The target is a protein known as surface antigen.

Target sequence: MTNPNLTNTNNQTSRVNIDPNDHWRSSYATRPYYQEASLDTPDLDYDRDFSKAYELGSRARAEHDRNTQFEDVEGNLKESWEELKAESRLKWEQAKQAIKDAWDRI

Starting binder sequence: NKTDAEKIRDLLKQFRSQLRTRRKNYRIRFEKIMKAKGKQSPEEFRKDMRELRKAERKDLRIILNYNRQKFKELFEEIAQ

Backbone model:
């Protein structure tokens, strides 16, 4: 009896608004941009610093078709980030990587 | 398709890389505190060390829990 999920043949994809916090809250500290940011801000916090970036990336992915490249919307996302970031201590280059991570996941 | 052995190897490689990166990051931050030691009060030094250890414990907990879950999922998949 063979388990078909070992074949990596997932034919079902969805662009629905998946709450990125289910995934990223438990994994963000594994990411390279987290490692870099934590050199200067050792008390990084998911809710303060990262959650809005992951939400923005996931939302943006859902609002664009699969042919849109991240580079095509990057400028708009930078502007959105500046409006949404609130108390985040991430520099744009760090936030961009988190946004892209969430964009790429969906 | 990756084999089960390749999947285990990839997870181990990822986990080892994450731990190596945390050790390097901790060393860099520790060295910064040590360079400042003679220019701080003893209280400021102890506070900086407490904050460093607390932050590193949090980050390691996330990495360890993440990897424990990934290995659990993989071994359950293999056992089917």
């Amino acid at each position: 009896m063979t388990n078909p999920n070992l074949t990596n043949t997932n034919n079902q994809t969805s662009r629905v608004n998946i709450d990125p916090n289910d995934h990223w809250r438990s994994s963000y500290a594994t990411r390279p941009y987290y490692q870099e940011a934590s050199l200067d801000t050792p008390d990084l916090d998911y809710d303060r610093d990262f959650s809005k970036a992951y939400e923005l990336g996931s939302r943006a992915r859902a609002e664009h078709d699969r042919n849109t490249q991240f580079e095509d919307v990057e400028g708009n996302l930078k502007e959105s980030w500046e409006e949404l970031k609130a108390e985040s201590r991430l520099k744009w280059e760090q936030a961009k990587q988190a946004i892209k991570d969430a964009w790429d996941r969906i | 398709n990756k084999t089960d052995a390749e999947k285990i190897r990839d997870l181990l490689k990822q986990f080892r890389s994450q731990l190596r990166t945390r050790r390097k990051n901790y060393r860099i931050r520790f060295e910064k505190i040590m360079k400042a030691k003679g220019k701080q009060s003893p209280e400021e030094f102890r506070k900086d060390m407490r904050e460093l250890r607390k932050a590193e414990r949090k980050d390691l907990r996330i990495i360890l829990n993440y990897n424990r879950q990934k290995f659990k999922e993989l071994f359950e998949e293999i056992a089917q």

All structures and binding outcomes here are computed predictions, and none has been measured in an experiment.

## Mutant 1

Q: Relative to the starting design, is R29D/E77I a tighter or a looser binder?

A: Much looser, by prediction. R29, on the binder's first helix, packs against target L39, while E77, on its second helix, makes no lasting contact. The mutant has no reliable modelled pose. Short, charged aspartate probably suits the leucine poorly, though neither mutation is tested alone.

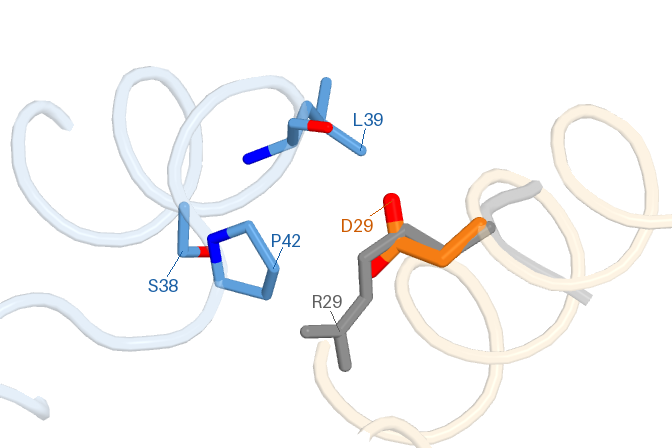
R29D, overlaid on the earlier pose near target S38, L39 and P42, with the old side chain gray, the new one orange and target residues blue. These views use one predicted model apiece and draw its polar contacts as dashes; the text counts only contacts that most of the models share.

## Mutant 2

Q: Does K54R/A55S push the binder's affinity up or down?

A: Up, in the prediction. On the second helix, K54 has no steady partner and A55 only grazes target P42. Now R54 forms a salt bridge with D43 in the target's loop, and S55 rests against D43. Either could explain the gain, which comes although binder R22 stops packing on target Q35 and binder K32 loses its salt bridge to target D40. This mutant becomes the running best.

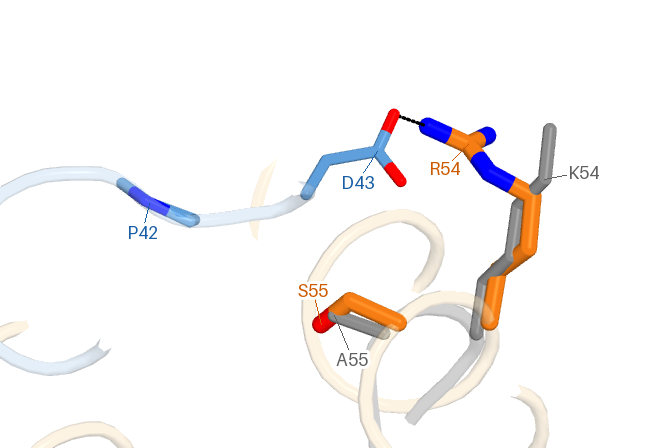
K54R and A55S beside target P42 and D43.

## Mutant 3

Q: Would R22L/I63H hurt how this binder sticks to the target?

A: Yes, it is predicted to hurt badly. Binder R22 hydrogen-bonds to target Q35 and S38, which leucine's side chain cannot do, and I63 brushes target A29 and T30. No dependable pose emerges, and either mutation could be responsible.

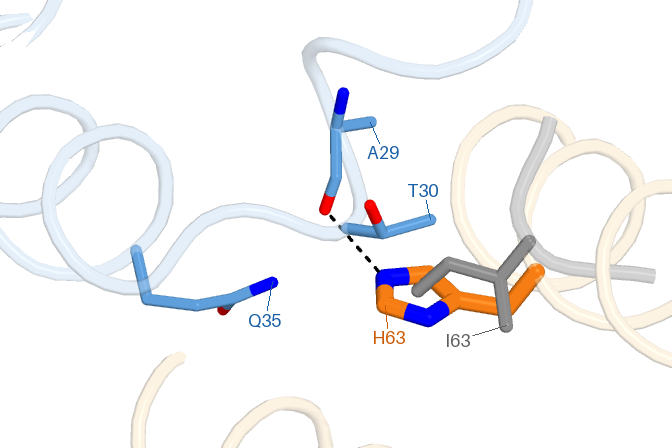
I63H near target A29, T30 and Q35.

## Mutant 4

Q: Would Q18T/I62M help or hurt the interaction?

A: Hurt, and greatly, as modelled. Binder Q18 lies against target T30, a contact the shorter threonine loses. M62 packs on target Y28 and A29 just as I62 does. Some packing appears elsewhere, but binder K58 loses its hydrogen bond to target Y34. The blame cannot be divided from this pair.

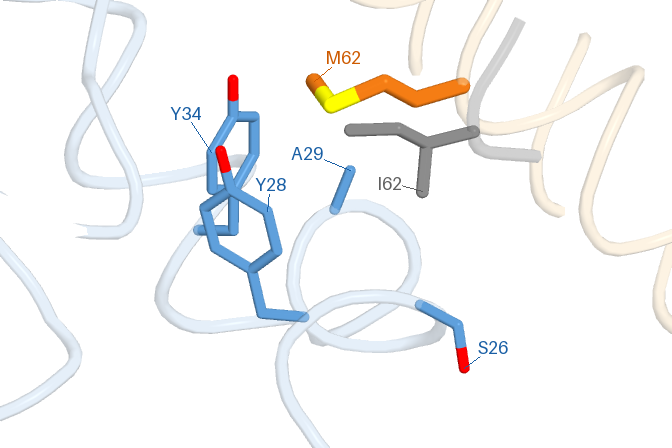
I62M among target S26, Y28, A29 and Y34.

## Mutant 5

Q: Should R29K/R54I be considered a downgrade from the running best?

A: Yes, a large predicted downgrade, with no trustworthy pose. Lysine keeps the charge of binder R29 but may fit target L39 differently. Isoleucine cannot keep R54's salt bridge to target D43. Either change could matter.

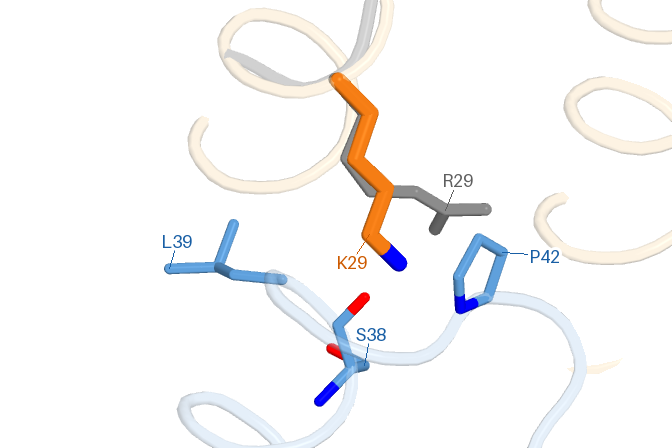
R29K, overlaid on the earlier pose near target S38, L39 and P42.

## Mutant 6

Q: Is I62P a tighter or a looser binder than the running best?

A: Far looser, the prediction says. Binder I62 sits against target Y28 and A29, and with proline the complex has no convincing pose. Proline offers less hydrophobic reach and lacks the backbone NH a helix needs, so it probably distorts the second helix.

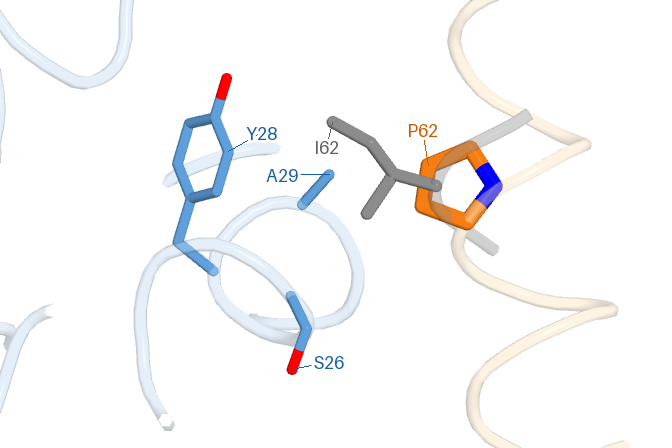
I62P near target S26, Y28 and A29.

## Mutant 7

Q: Which way does N25D/Y66E move affinity?

A: Sharply down, as computed, leaving no reliable pose. Binder N25 hydrogen-bonds to the backbone of target Q35 and packs on L39, while binder Y66 covers target S27 and T30. Aspartate lacks asparagine's hydrogen-bond donor and glutamate lacks the ring, so both are plausible causes.

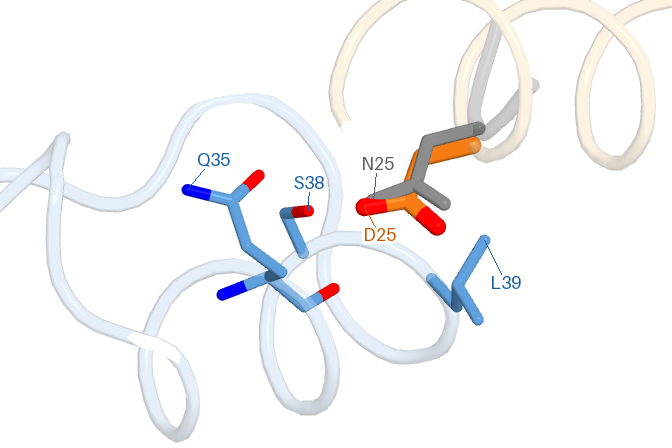
N25D, overlaid on the earlier pose near target Q35, S38 and L39.

## Mutant 8

Q: Would R22E weaken the binder's hold?

A: Yes, severely, according to the prediction. R22's hydrogen bonds to target Q35 and S38 give way to an undetermined pose. Glutamate is shorter, cannot donate those bonds and brings negative charge toward an acidic stretch of the target, all of which may count against it.

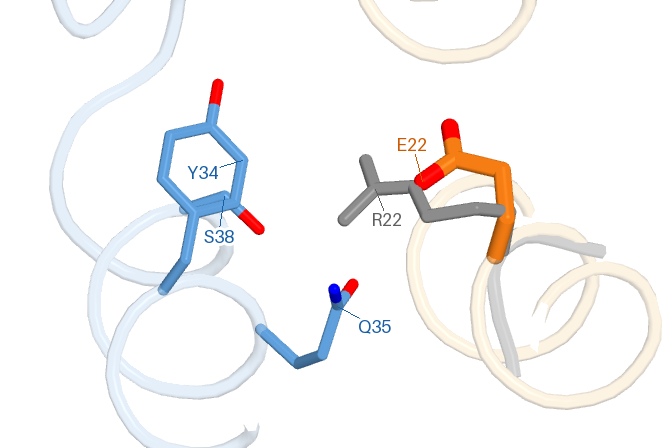
R22E, overlaid on the earlier pose near target Y34, Q35 and S38.

## Mutant 9

Q: Does D59Y help or hurt binding?

A: It is expected to hurt a great deal. Binder D59 both touches target Y34 and hydrogen-bonds to it, whereas the mutant finds no credible pose. A bulky ring probably crowds a site suited to a small hydrogen-bond acceptor.

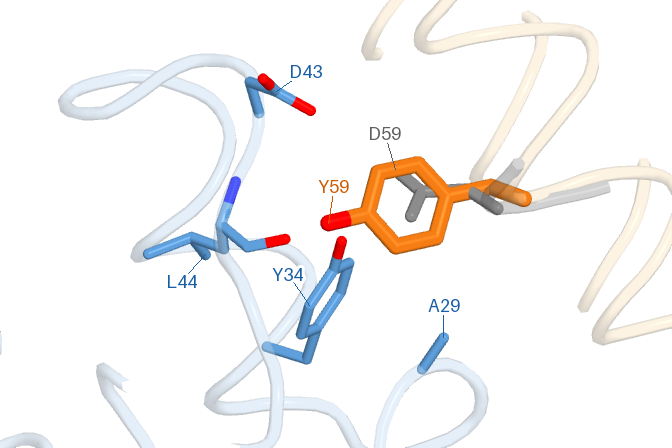
D59Y, overlaid on the earlier pose near target A29, Y34, D43 and L44.

## Mutant 10

Q: Is Q18A a downgrade from the running best?

A: Yes, a steep one in the prediction. Alanine, like threonine earlier, loses binder Q18's contact with target T30. The position seems to need a longer side chain, though this contact alone hardly explains so large a drop.

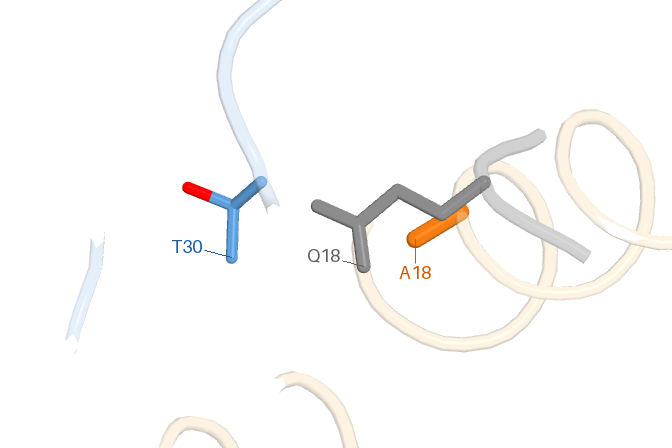
Q18A beside target T30.

## Mutant 11

Q: Does Y66D bind more tightly or more loosely?

A: Much more loosely, as modelled. Binder Y66 packs against target S27 and T30, and with aspartate no pose is dependable. Together with Y66E, this suggests that an acidic side chain cannot replace the broad aromatic surface.

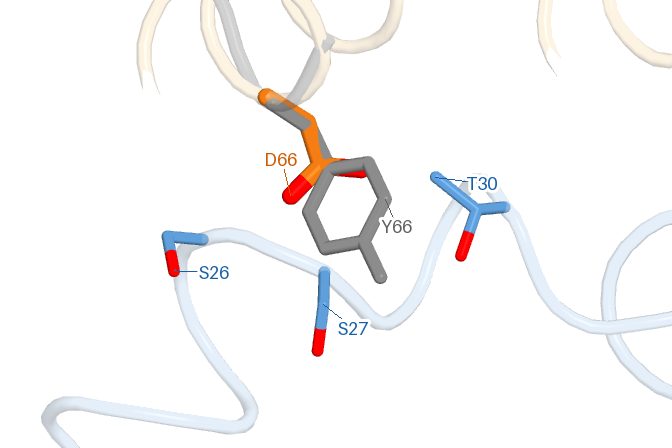
Y66D, overlaid on the earlier pose near target S26, S27 and T30.

## Mutant 12

Q: Does T21L send affinity up or down?

A: Up, by prediction. On the first helix, T21 touches target Q35, whereas leucine reaches target P32, whose nonpolar ring probably suits it. Binder R29 gains packing and a backbone hydrogen bond at target P42, and binder D59 meets target A29. In exchange, binder R22, S55 and K58 lose their links to target S38, D43 and L44, respectively. The mutation joins the running best.

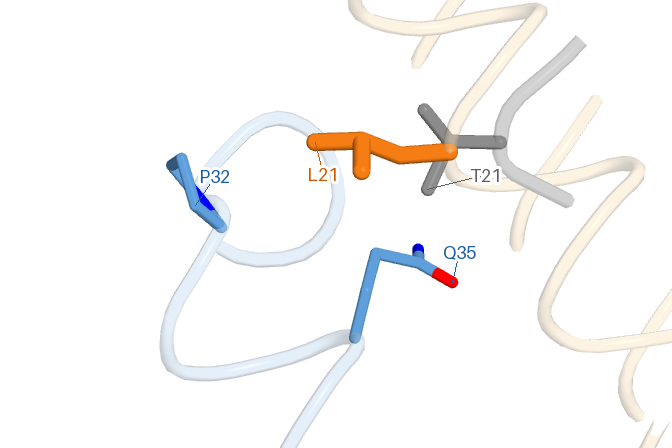
T21L near target P32 and Q35.

## Mutant 13

Q: Would R22L hurt the binder's grip?

A: Yes, it is predicted to hurt. R22 hydrogen-bonds to target Q35, which leucine merely grazes. Binder L21 and N25 pick up contacts with Q35, but hydrogen bonds from binder N25 to target S38 and binder K58 to target Y34 disappear. Binder E51 also comes close to the like-charged target D43. As with R22E, a long hydrogen-bond donor appears to be missed.

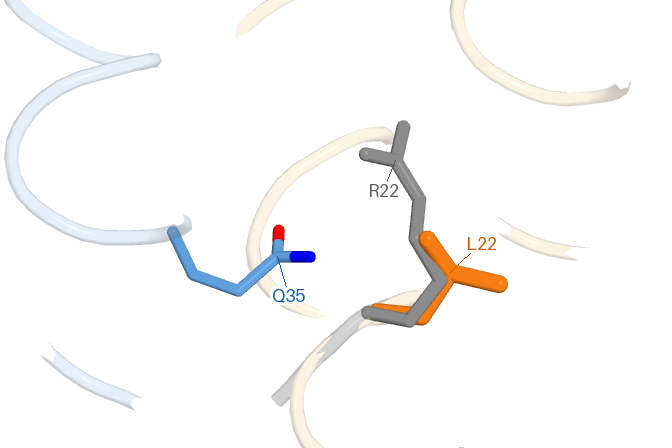
R22L beside target Q35.

## Mutant 14

Q: Would E51V/K58R help or hurt the interaction?

A: Help, as computed. On the second helix, E51 scarcely meets target D43, while valine packs on P42 and D43 and removes a possible charge repulsion. K58 hydrogen-bonds to target Y28 and Y34, while arginine keeps Y34 and trades Y28 for the backbone of L44. Either mutation may supply the gain, and both are carried forward.

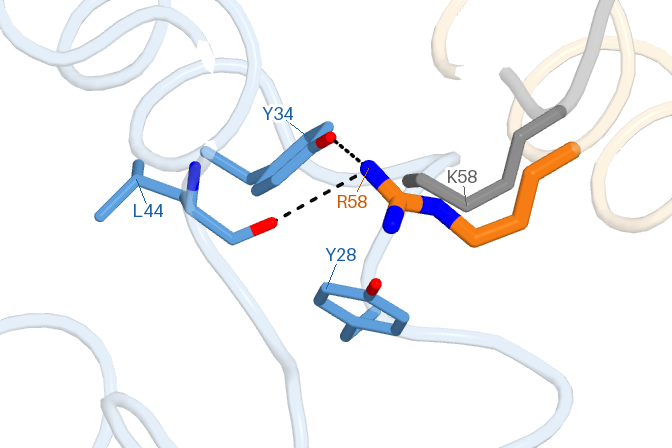
K58R among target Y28, Y34 and L44.

## Mutant 15

Q: Should R29L/R58Y count as a downgrade?

A: Yes, a major predicted downgrade, without a reliable pose. Binder R29 packs on target L39 and P42 and hydrogen-bonds to the P42 backbone, a bond leucine cannot make. Rigid tyrosine may not span target Y34 and L44 as R58 does. Their separate effects are unknown.

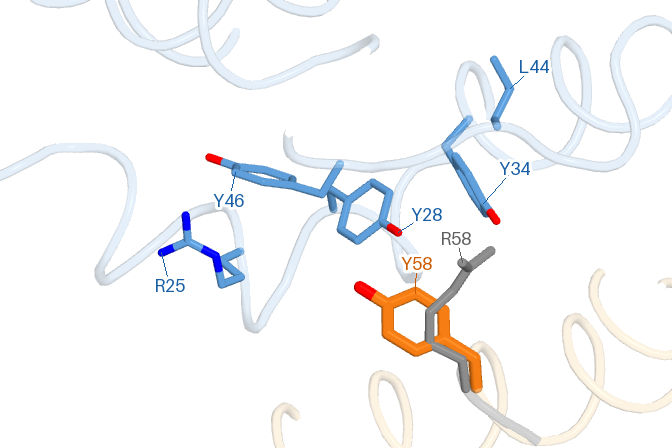
R58Y, overlaid on the earlier pose near target R25, Y28, Y34, L44 and Y46.

## Mutant 16

Q: Is K32R/Q80L tighter or looser than the running best?

A: Neither, as predicted affinity is about the same. Arginine preserves binder K32's hydrogen bond to the backbone of target L39, and the binder's terminal position 80 has no steady contact either way. The running best stays unchanged.

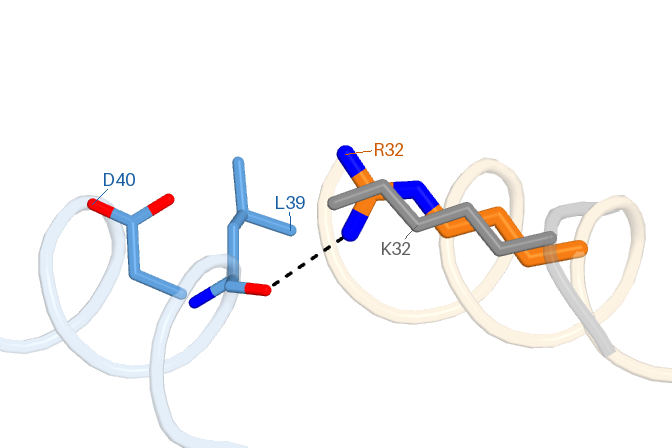
K32R near target L39 and D40.

## What the predictions favor

The best design carries T21L/E51V/K54R/A55S/K58R and is predicted to bind far better than the start.

Final binder sequence: NKTDAEKIRDLLKQFRSQLRLRRKNYRIRFEKIMKAKGKQSPEEFRKDMRVLRRSERRDLRIILNYNRQKFKELFEEIAQ

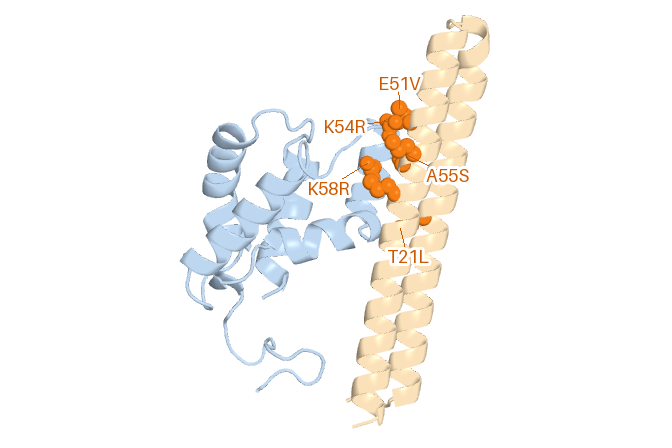
The whole final complex, with the target pale blue, the binder pale orange and side chains that differ from the start as orange spheres.

On the binder's first helix, the predictions favor a long side chain at 18 against target T30, leucine at 21 against target P32, and arginine at 22 bonding to target Q35. Binder N25, I28, R29 and K32 gather around target L39, with N25 also bonding to target Q35 and S38, and R29 to P42. Every replacement of R29 fares poorly, though always alongside another mutation.

On the second helix, they favor a small acceptor at 59 for target Y34, and hydrophobic or aromatic side chains at 62, 63 and 66 over target S27 to T30. Valine at 51 and arginine at 58, favored as a pair, engage the target's P42 to L44 loop. R54 and S55 also help as a pair, but neither keeps a steady contact in the final model.

The predictions argue against shortening binder position 18, leucine or glutamate at 22, a bulky ring at 59, proline at 62 and an acid at 66.